User: The target is a DUF4065 domain-containing protein from Lactobacillaceae.

Target sequence: MSMNELSQHILAVGSESKLAVTNLALQKVMYFSIRKYLKEHDPDEFIEEVYDTPFQTWQYGPVVPEIYFKFSVFGSMPIANLGKYKNQYAVFDDEIKKLLQENVFDLVGRSHQQSFWQKNRADGKNIDACYNLSNISDD

Starting binder: VSPDSPDSERARRGRAAARRYIAYLKNEDYLGFLDDAFPDRTPEQRAHQRRILEKIRPRLIELLEELL

Backbone model:
Amino acid sequence: MSMNELSQHILAVGSESKLAVTNLALQKVMYFSIRKYLKEHDPDEFIEEVYDTPFQTWQYGPVVPEIYFKFSVFGSMPIANLGKYKNQYAVFDDEIKKLLQENVFDLVGRSHQQSFWQKNRADGKNIDACYNLSNISDD
Amino acid sequence: VSPDSPDSERARRGRAAARRYIAYLKNEDYLGFLDDAFPDRTPEQRAHQRRILEKIRPRLIELLEELL
């Protein structure tokens, strides 16, 4: 289980659904998919194994740096890689499809409403703080 | 996936992009890629990205190689 595998799964869901996935959309879809899981389940071994590298509080919301840089070659254009679907992540499929159809800047705005992002970015701080799982599920 | 399908062509582009990026990361001038990919960054943003990229470079190569 890993964040990298989750990102490959999201790309595969996008490819199958004919929904374009940009780097920014990928980051937001990962974030809000994990957040929904945590709102519906207590933290468990599955989600803890998935969350092997944290989101950080970046200007456009939560970002996993290694996944962001992996796909930076595409700039703002859709990621060309098709992804790899894994049944282990099928619990995320409905939310992934929903989130990929939303305006990505609305997702950014929603992420900015959470206190952890605001605490670390507001008031001129501009701190790239790491989210833990409770930070993702709060408020 | 058929070799002539839109998905096959897209997959080839994705692999080609990964190969180019791996070549940049293994080169002594690997930071030149950032200049091409993010032309609108401020000097502070570029310095921050360079620090992160330098730290994660070996891991990033591993992640990109999985795309090949």

Model: Every structure and outcome here comes from computational prediction, not from laboratory measurement.

User: What do Leu34Phe and Leu60Lys do to the starting binder?

Model: Predicted affinity falls sharply, so neither is kept. Binder Leu60 lies against target Phe69 and Lys70, while binder Leu34 only grazes that phenylalanine. The variant cannot be placed reliably. A new positive charge beside target Lys70 may be responsible, as may the extra bulk at position 34.

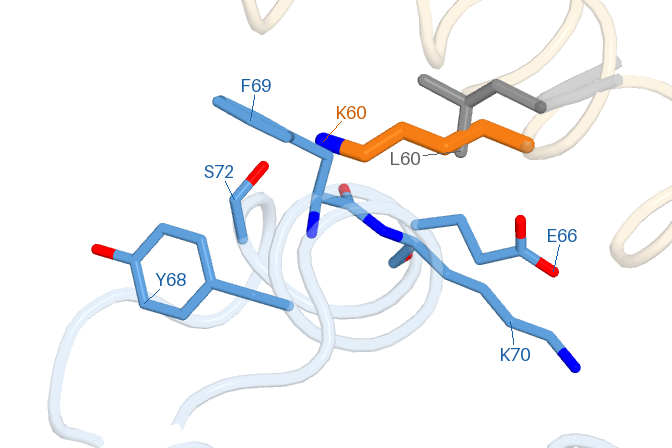
Leu60Lys near target Phe69 and Lys70, with the old side chain gray, the new one orange and target residues blue. Here and below, any dashes link polar atoms that lie close in one sampled model; only those that persist from model to model count as bonds in the text.

User: What about Gly14Trp with Phe38Leu?

Model: This pair underperforms badly in silico and is dropped. Binder Gly14 starts with a backbone hydrogen bond to target Asn81, and binder Phe38 rests on target Tyr68 and Ser72. No dependable complex emerges, perhaps because tryptophan cannot fit where glycine sits.

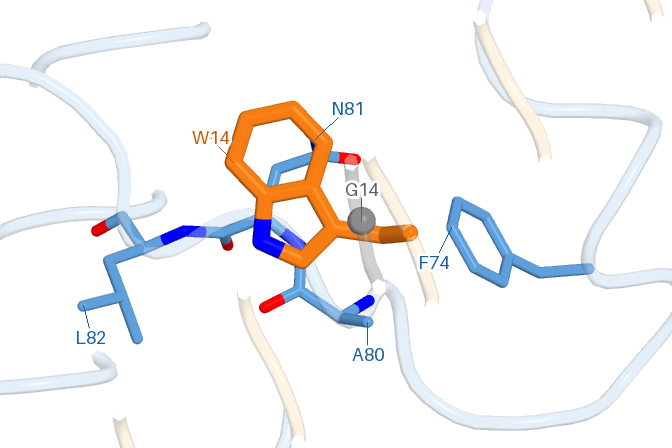
Gly14Trp beside target Phe74, Ala80, Asn81 and Leu82.

User: And Ile52Val with Leu67His?

Model: Predicted affinity drops steeply, and the starting binder stays. In its third helix, Ile52 meets target Trp58 and Phe69, and Leu67 meets target Lys70 and Asn81. The variant's placement is uncertain, but both a shorter valine and a more polar histidine could weaken that packing.

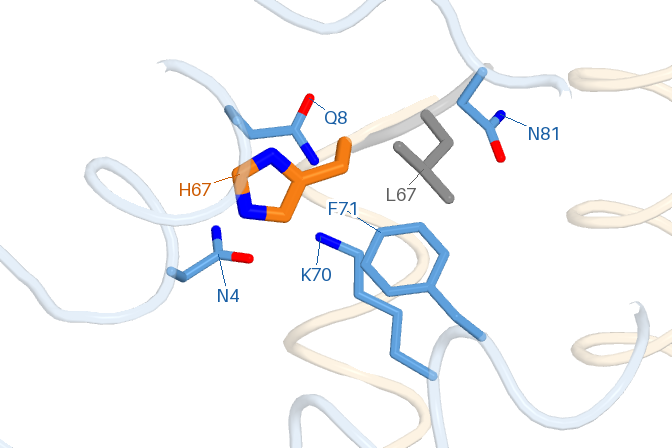
Leu67His with target Lys70, Phe71 and Asn81.

User: How do Ala17Ile and Phe38Leu fare?

Model: The variant outperforms the start in silico and becomes the working design. In the binder's first helix, Ile17 touches target Val73 and Phe74 as alanine does, plausibly covering them more fully. Binder loop residue Leu38 keeps target Ser72 but loses Tyr68. Elsewhere, binder Tyr21 gains target Val73, binder Leu53 gains target Phe69, and binder Gly14 loses its hydrogen bond. Neither mutation can take the credit alone.

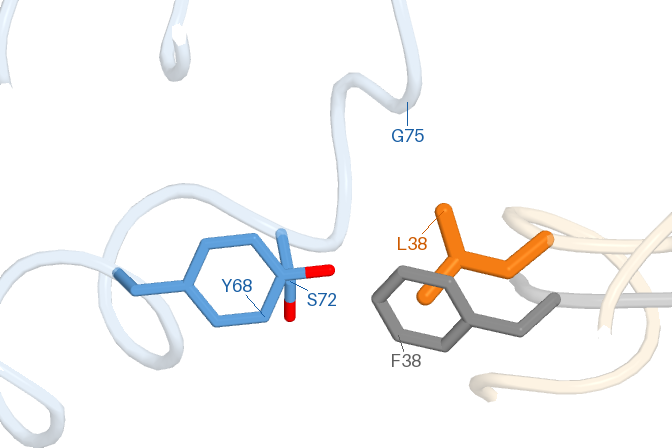
Phe38Leu next to target Tyr68 and Ser72.

User: What follows from Asp7Glu and Ile17Ala?

Model: Predicted affinity falls, so Asp7 and Ile17 stay in the binder. Either acid at position 7 only brushes target Leu82. Alanine still reaches target Val73 and Phe74, but binder Tyr21 loses that valine while binder Gly14 regains its bond. This suggests, without isolating it, a benefit from isoleucine's size.

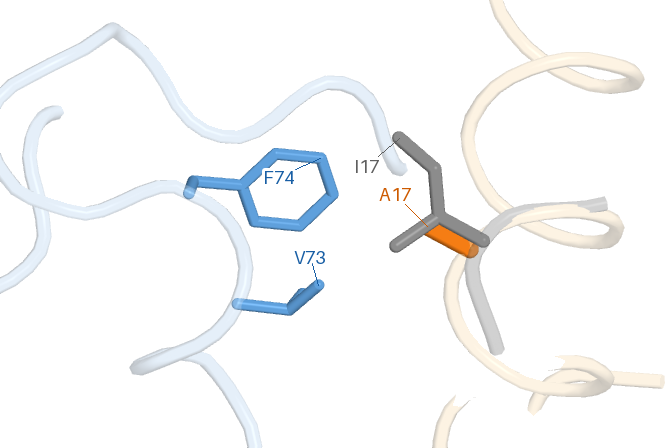
Ile17Ala with target Val73 and Phe74.

User: What does Leu63Ile do alone?

Model: It underperforms heavily in silico and is discarded. Binder Leu63, in the third helix, sits against target Asn4, Glu66 and Lys70. Isoleucine branches closer to the backbone and may fit poorly there, though there is no reliable structure to confirm it.

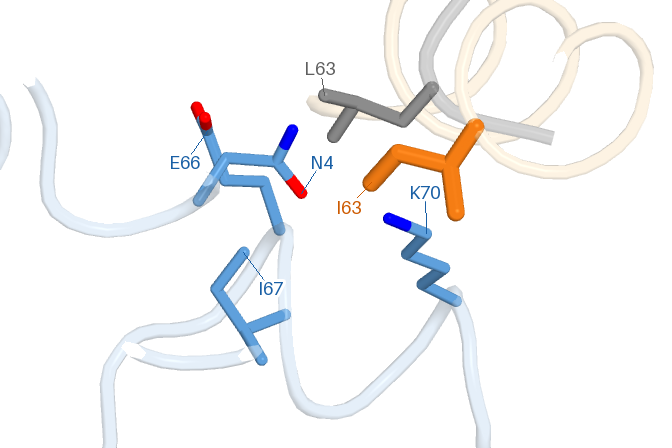
Leu63Ile among target Asn4, Glu66, Ile67 and Lys70.

User: How about Arg15Asn with Phe33Tyr?

Model: Predicted affinity rises, and both join the working design. Binder Arg15 skims target Asn81, whereas asparagine makes no lasting contact. In the binder's second helix, position 33 trades target Val73 for Phe69, with the tyrosine also hydrogen bonding to that residue's backbone. The bond is a tempting explanation, but this round cannot separate the mutations.

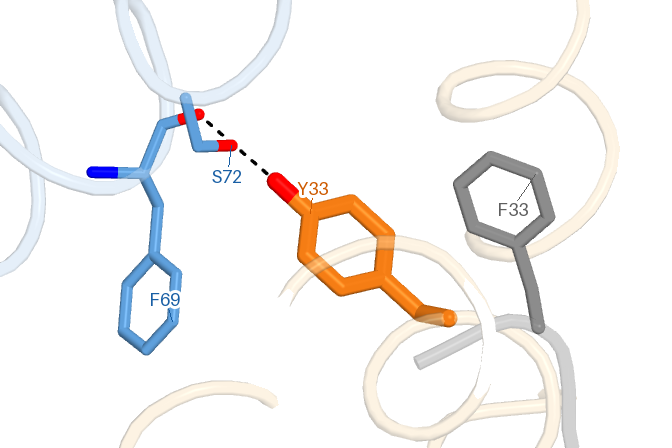
Phe33Tyr near target Phe69 and Ser72.

User: And Ile17Ala with Leu38His?

Model: There is a large fall in predicted affinity, so both are rejected. Binder Leu38 by now lies against target Tyr68 and Phe69, while histidine hardly reaches target Ser72. Alanine touches target Val73 and Phe74, but the binder shifts and its Tyr33 loses target Phe69. Less hydrophobic bulk at either position could explain this.

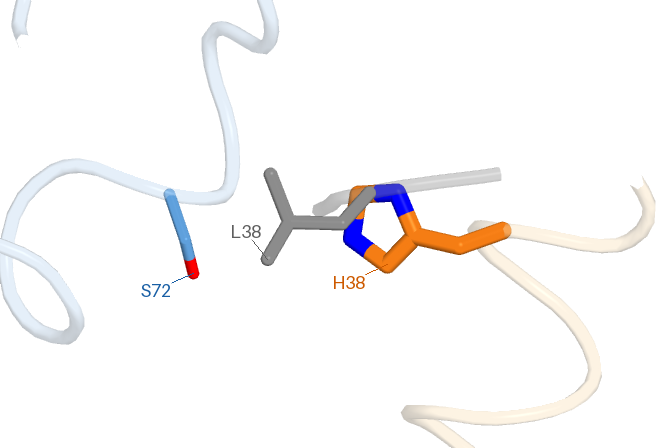
Leu38His beside target Ser72.

User: What happens with Gln49Tyr and Ile56Val?

Model: They underperform in silico and are left out. Binder position 49 switches from target Phe69 to Trp58, and position 56 keeps target Glu66 with a smaller side chain. Either change might loosen the third helix's fit.

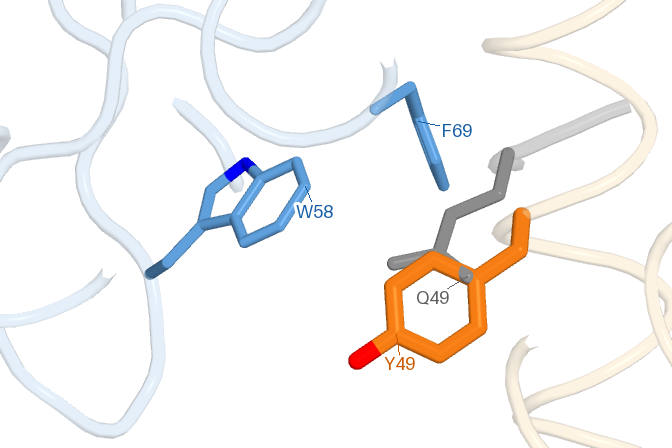
Gln49Tyr with target Trp58 and Phe69.

User: What about Arg10Gln and Leu53Asp?

Model: Predicted affinity plunges, and the working design stands. Binder Arg10 touches target Met77 and hydrogen bonds to the backbone of target Pro78, while binder Leu53 contacts target Phe69. The variant has no trustworthy placement. Glutamine may be too short, and burying aspartate against an aromatic ring is probably costly.

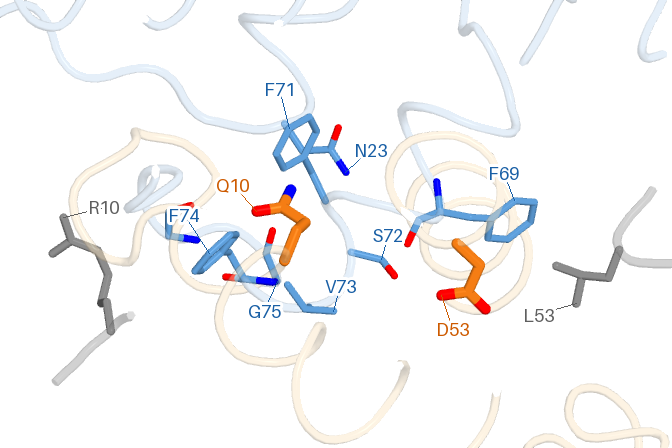
Leu53Asp and Arg10Gln with target residues including Phe69, Phe74 and Met77.

User: How do Gly14Trp and Leu60Asp compare?

Model: They underperform by a wide margin in silico, and neither stays. Binder Gly14 lightly touches target Val73 and Phe74, so tryptophan may crowd them. Aspartate would replace binder Leu60's nonpolar contact with target Phe69 and Lys70 with a charge. Both explanations are inferences, since the complex is unresolved.

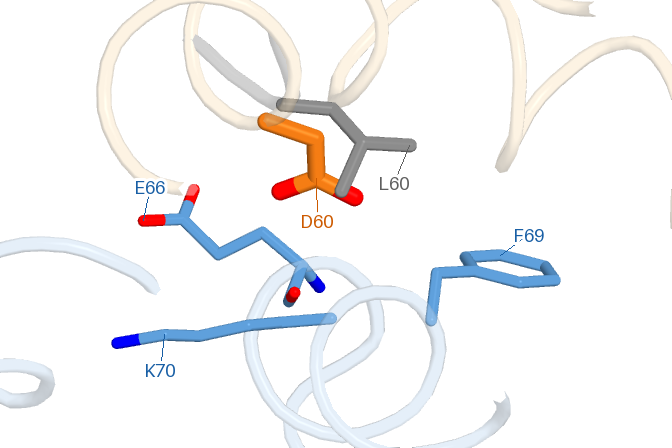
Leu60Asp near target Glu66, Phe69 and Lys70.

User: And Leu34Tyr by itself?

Model: Predicted affinity falls a long way, so leucine stays. It only grazes target Phe69, and tyrosine only grazes target Ser72, yet the binder moves. Its Tyr21 loses target Val73, its Tyr33 loses the backbone bond, and its Arg10 changes partners. A large ring seems hard to accommodate here, consistent with the round containing Leu34Phe.

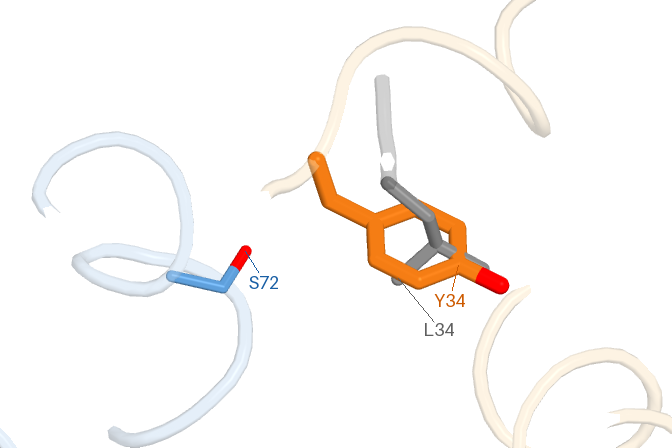
Leu34Tyr next to target Ser72.

User: What do Arg13Gln and Glu66Gln give?

Model: The pair strongly underperforms in silico and is set aside. Binder Glu66 hydrogen bonds to target Asn4 and forms a salt bridge with target Lys70; glutamine keeps just a faint contact with the asparagine. Binder Gln13 gains target Ala80, but binder Leu67 loses target Phe71 and Val73. The missing charge is a plausible cause.

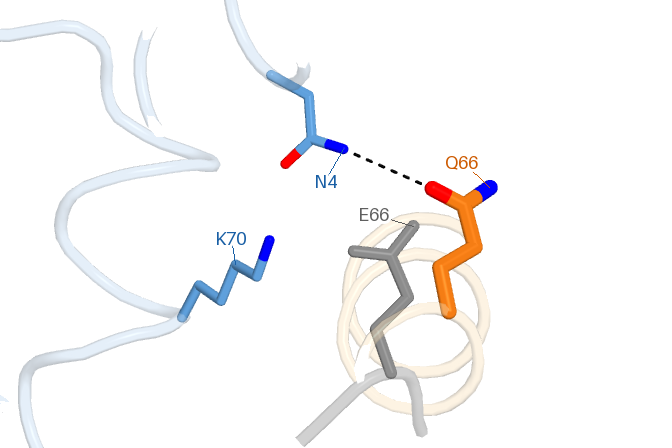
Glu66Gln with target Asn4 and Lys70.

User: What about Leu64Asn with Leu67Ile?

Model: Predicted affinity is far lower, and both binder leucines remain. Each lies against target Lys70, with Leu67 also reaching target Phe71 and Val73. The variant's contacts are uncertain, but polar asparagine and differently branched isoleucine may cradle the lysine's hydrocarbon stem less well.

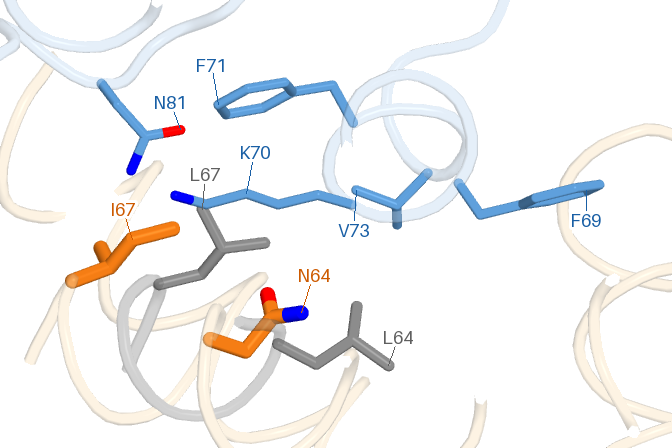
Leu67Ile and Leu64Asn around target Lys70, Phe71 and Val73.

User: And Leu53Met with Leu60Asp?

Model: This variant underperforms severely in silico and is dropped. Both binder leucines normally touch target Phe69, and no credible complex is predicted without them. Every variant with a charge at position 60 fares badly, which casts suspicion on aspartate, although each carries a second mutation.

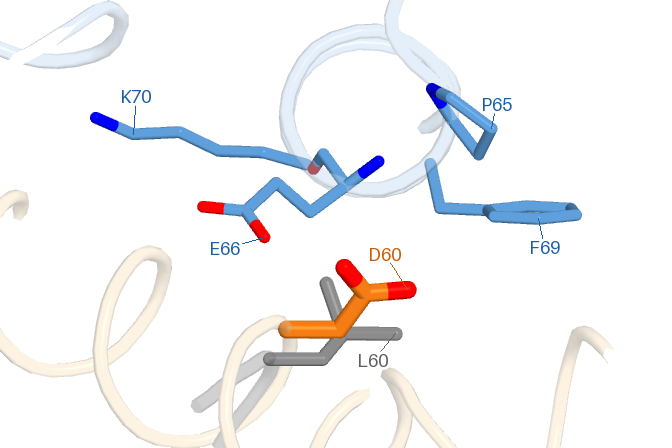
Leu60Asp beside target Pro65, Glu66, Phe69 and Lys70.

User: How do Tyr33Phe and Ile52Leu fare?

Model: Predicted affinity falls greatly, leaving the working design unchanged. Binder Ile52 skims target Gln56, Trp58, Pro65 and Phe69, whereas leucine settles against Phe69. Binder position 33 moves from that residue to target Val73. The whole binder shifts, and its Glu66 loses the salt bridge. From this round alone, either mutation could be responsible.

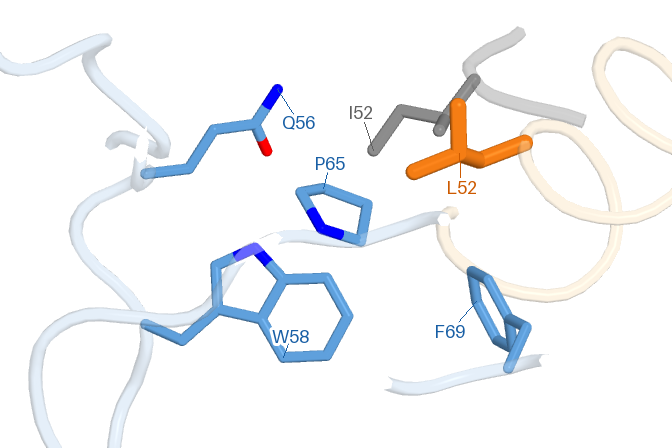
Ile52Leu among target Gln56, Trp58, Pro65 and Phe69.

User: What does Glu66Lys do?

Model: It underperforms markedly in silico, a large loss that keeps glutamate in place. Lysine loses the links to target Asn4 and Lys70, the binder shifts, and its Tyr33 leaves target Phe69. Repulsion between the lysines may contribute, but losing the acid would also account for the round containing Glu66Gln.

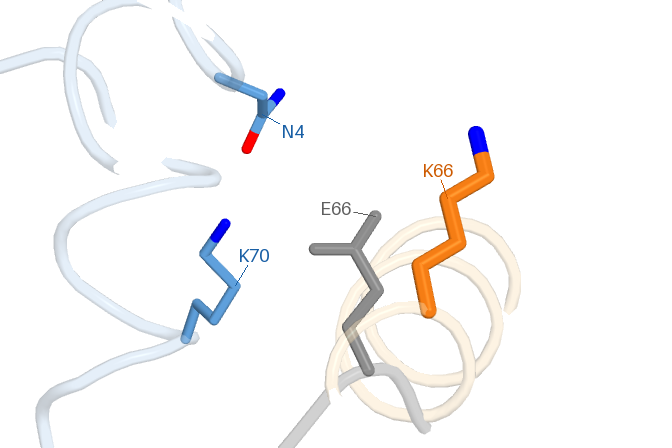
Glu66Lys near target Asn4 and Lys70.

User: And Tyr33Phe alone?

Model: Predicted affinity rises, and the mutation is kept. The ring stays against target Phe69 without the hydrogen bond. Binder Arg10 gains target Phe74 and Ala80, and binder Tyr21 gains packing against target Ser72. The hydroxyl therefore appears dispensable, perhaps because its bond does not repay the cost of leaving water. This points to Ile52Leu as the harmful partner earlier, and to Arg15Asn as the source of the gain in its round, a benefit the contacts do not explain.

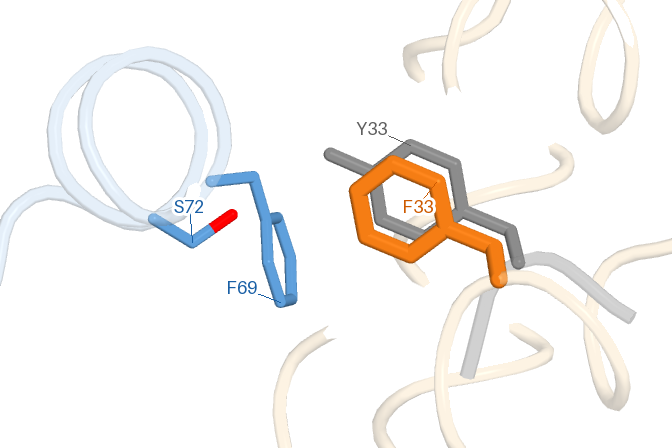
Tyr33Phe with target Phe69 and Ser72.

User: Which design is best overall, and what does this target want?

Model: The best carries Arg15Asn, Ala17Ile and Phe38Leu. It far outperforms the start in silico, with a confidently predicted interface.

Its sequence: VSPDSPDSERARRGNAIARRYIAYLKNEDYLGFLDDALPDRTPEQRAHQRRILEKIRPRLIELLEELL

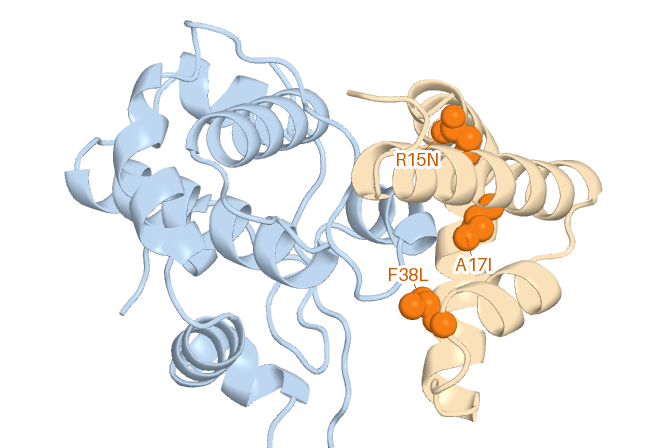
The whole final complex, with the target pale blue, the binder pale orange and side chains that differ from the start as orange spheres.

The predictions favor nonpolar side chains around target Phe69, supplied by binder Phe33, Leu38, Leu53, Ile56 and Leu60, with Gln49 alongside. Binder leucines 60, 63, 64 and 67 surround target Lys70, while binder Ile17 and Tyr21 cover target Val73.

Around that core, they favor an acid at binder position 66 for target Asn4 and Lys70, and asparagine over arginine at 15. Binder Arg10 bonds to the backbone of target Pro78. Binder Arg59 pairs with target Glu66 and binder His48 with target Asp128, though neither pairing is tested by mutation.

They disfavor tyrosine at binder position 34, lysine at 66, and even swapping leucine and isoleucine at 52 or 63. On the weaker evidence of paired mutations, they also disfavor charge at 53 or 60, tryptophan at 14, and polar replacements at 38, 64 or 67.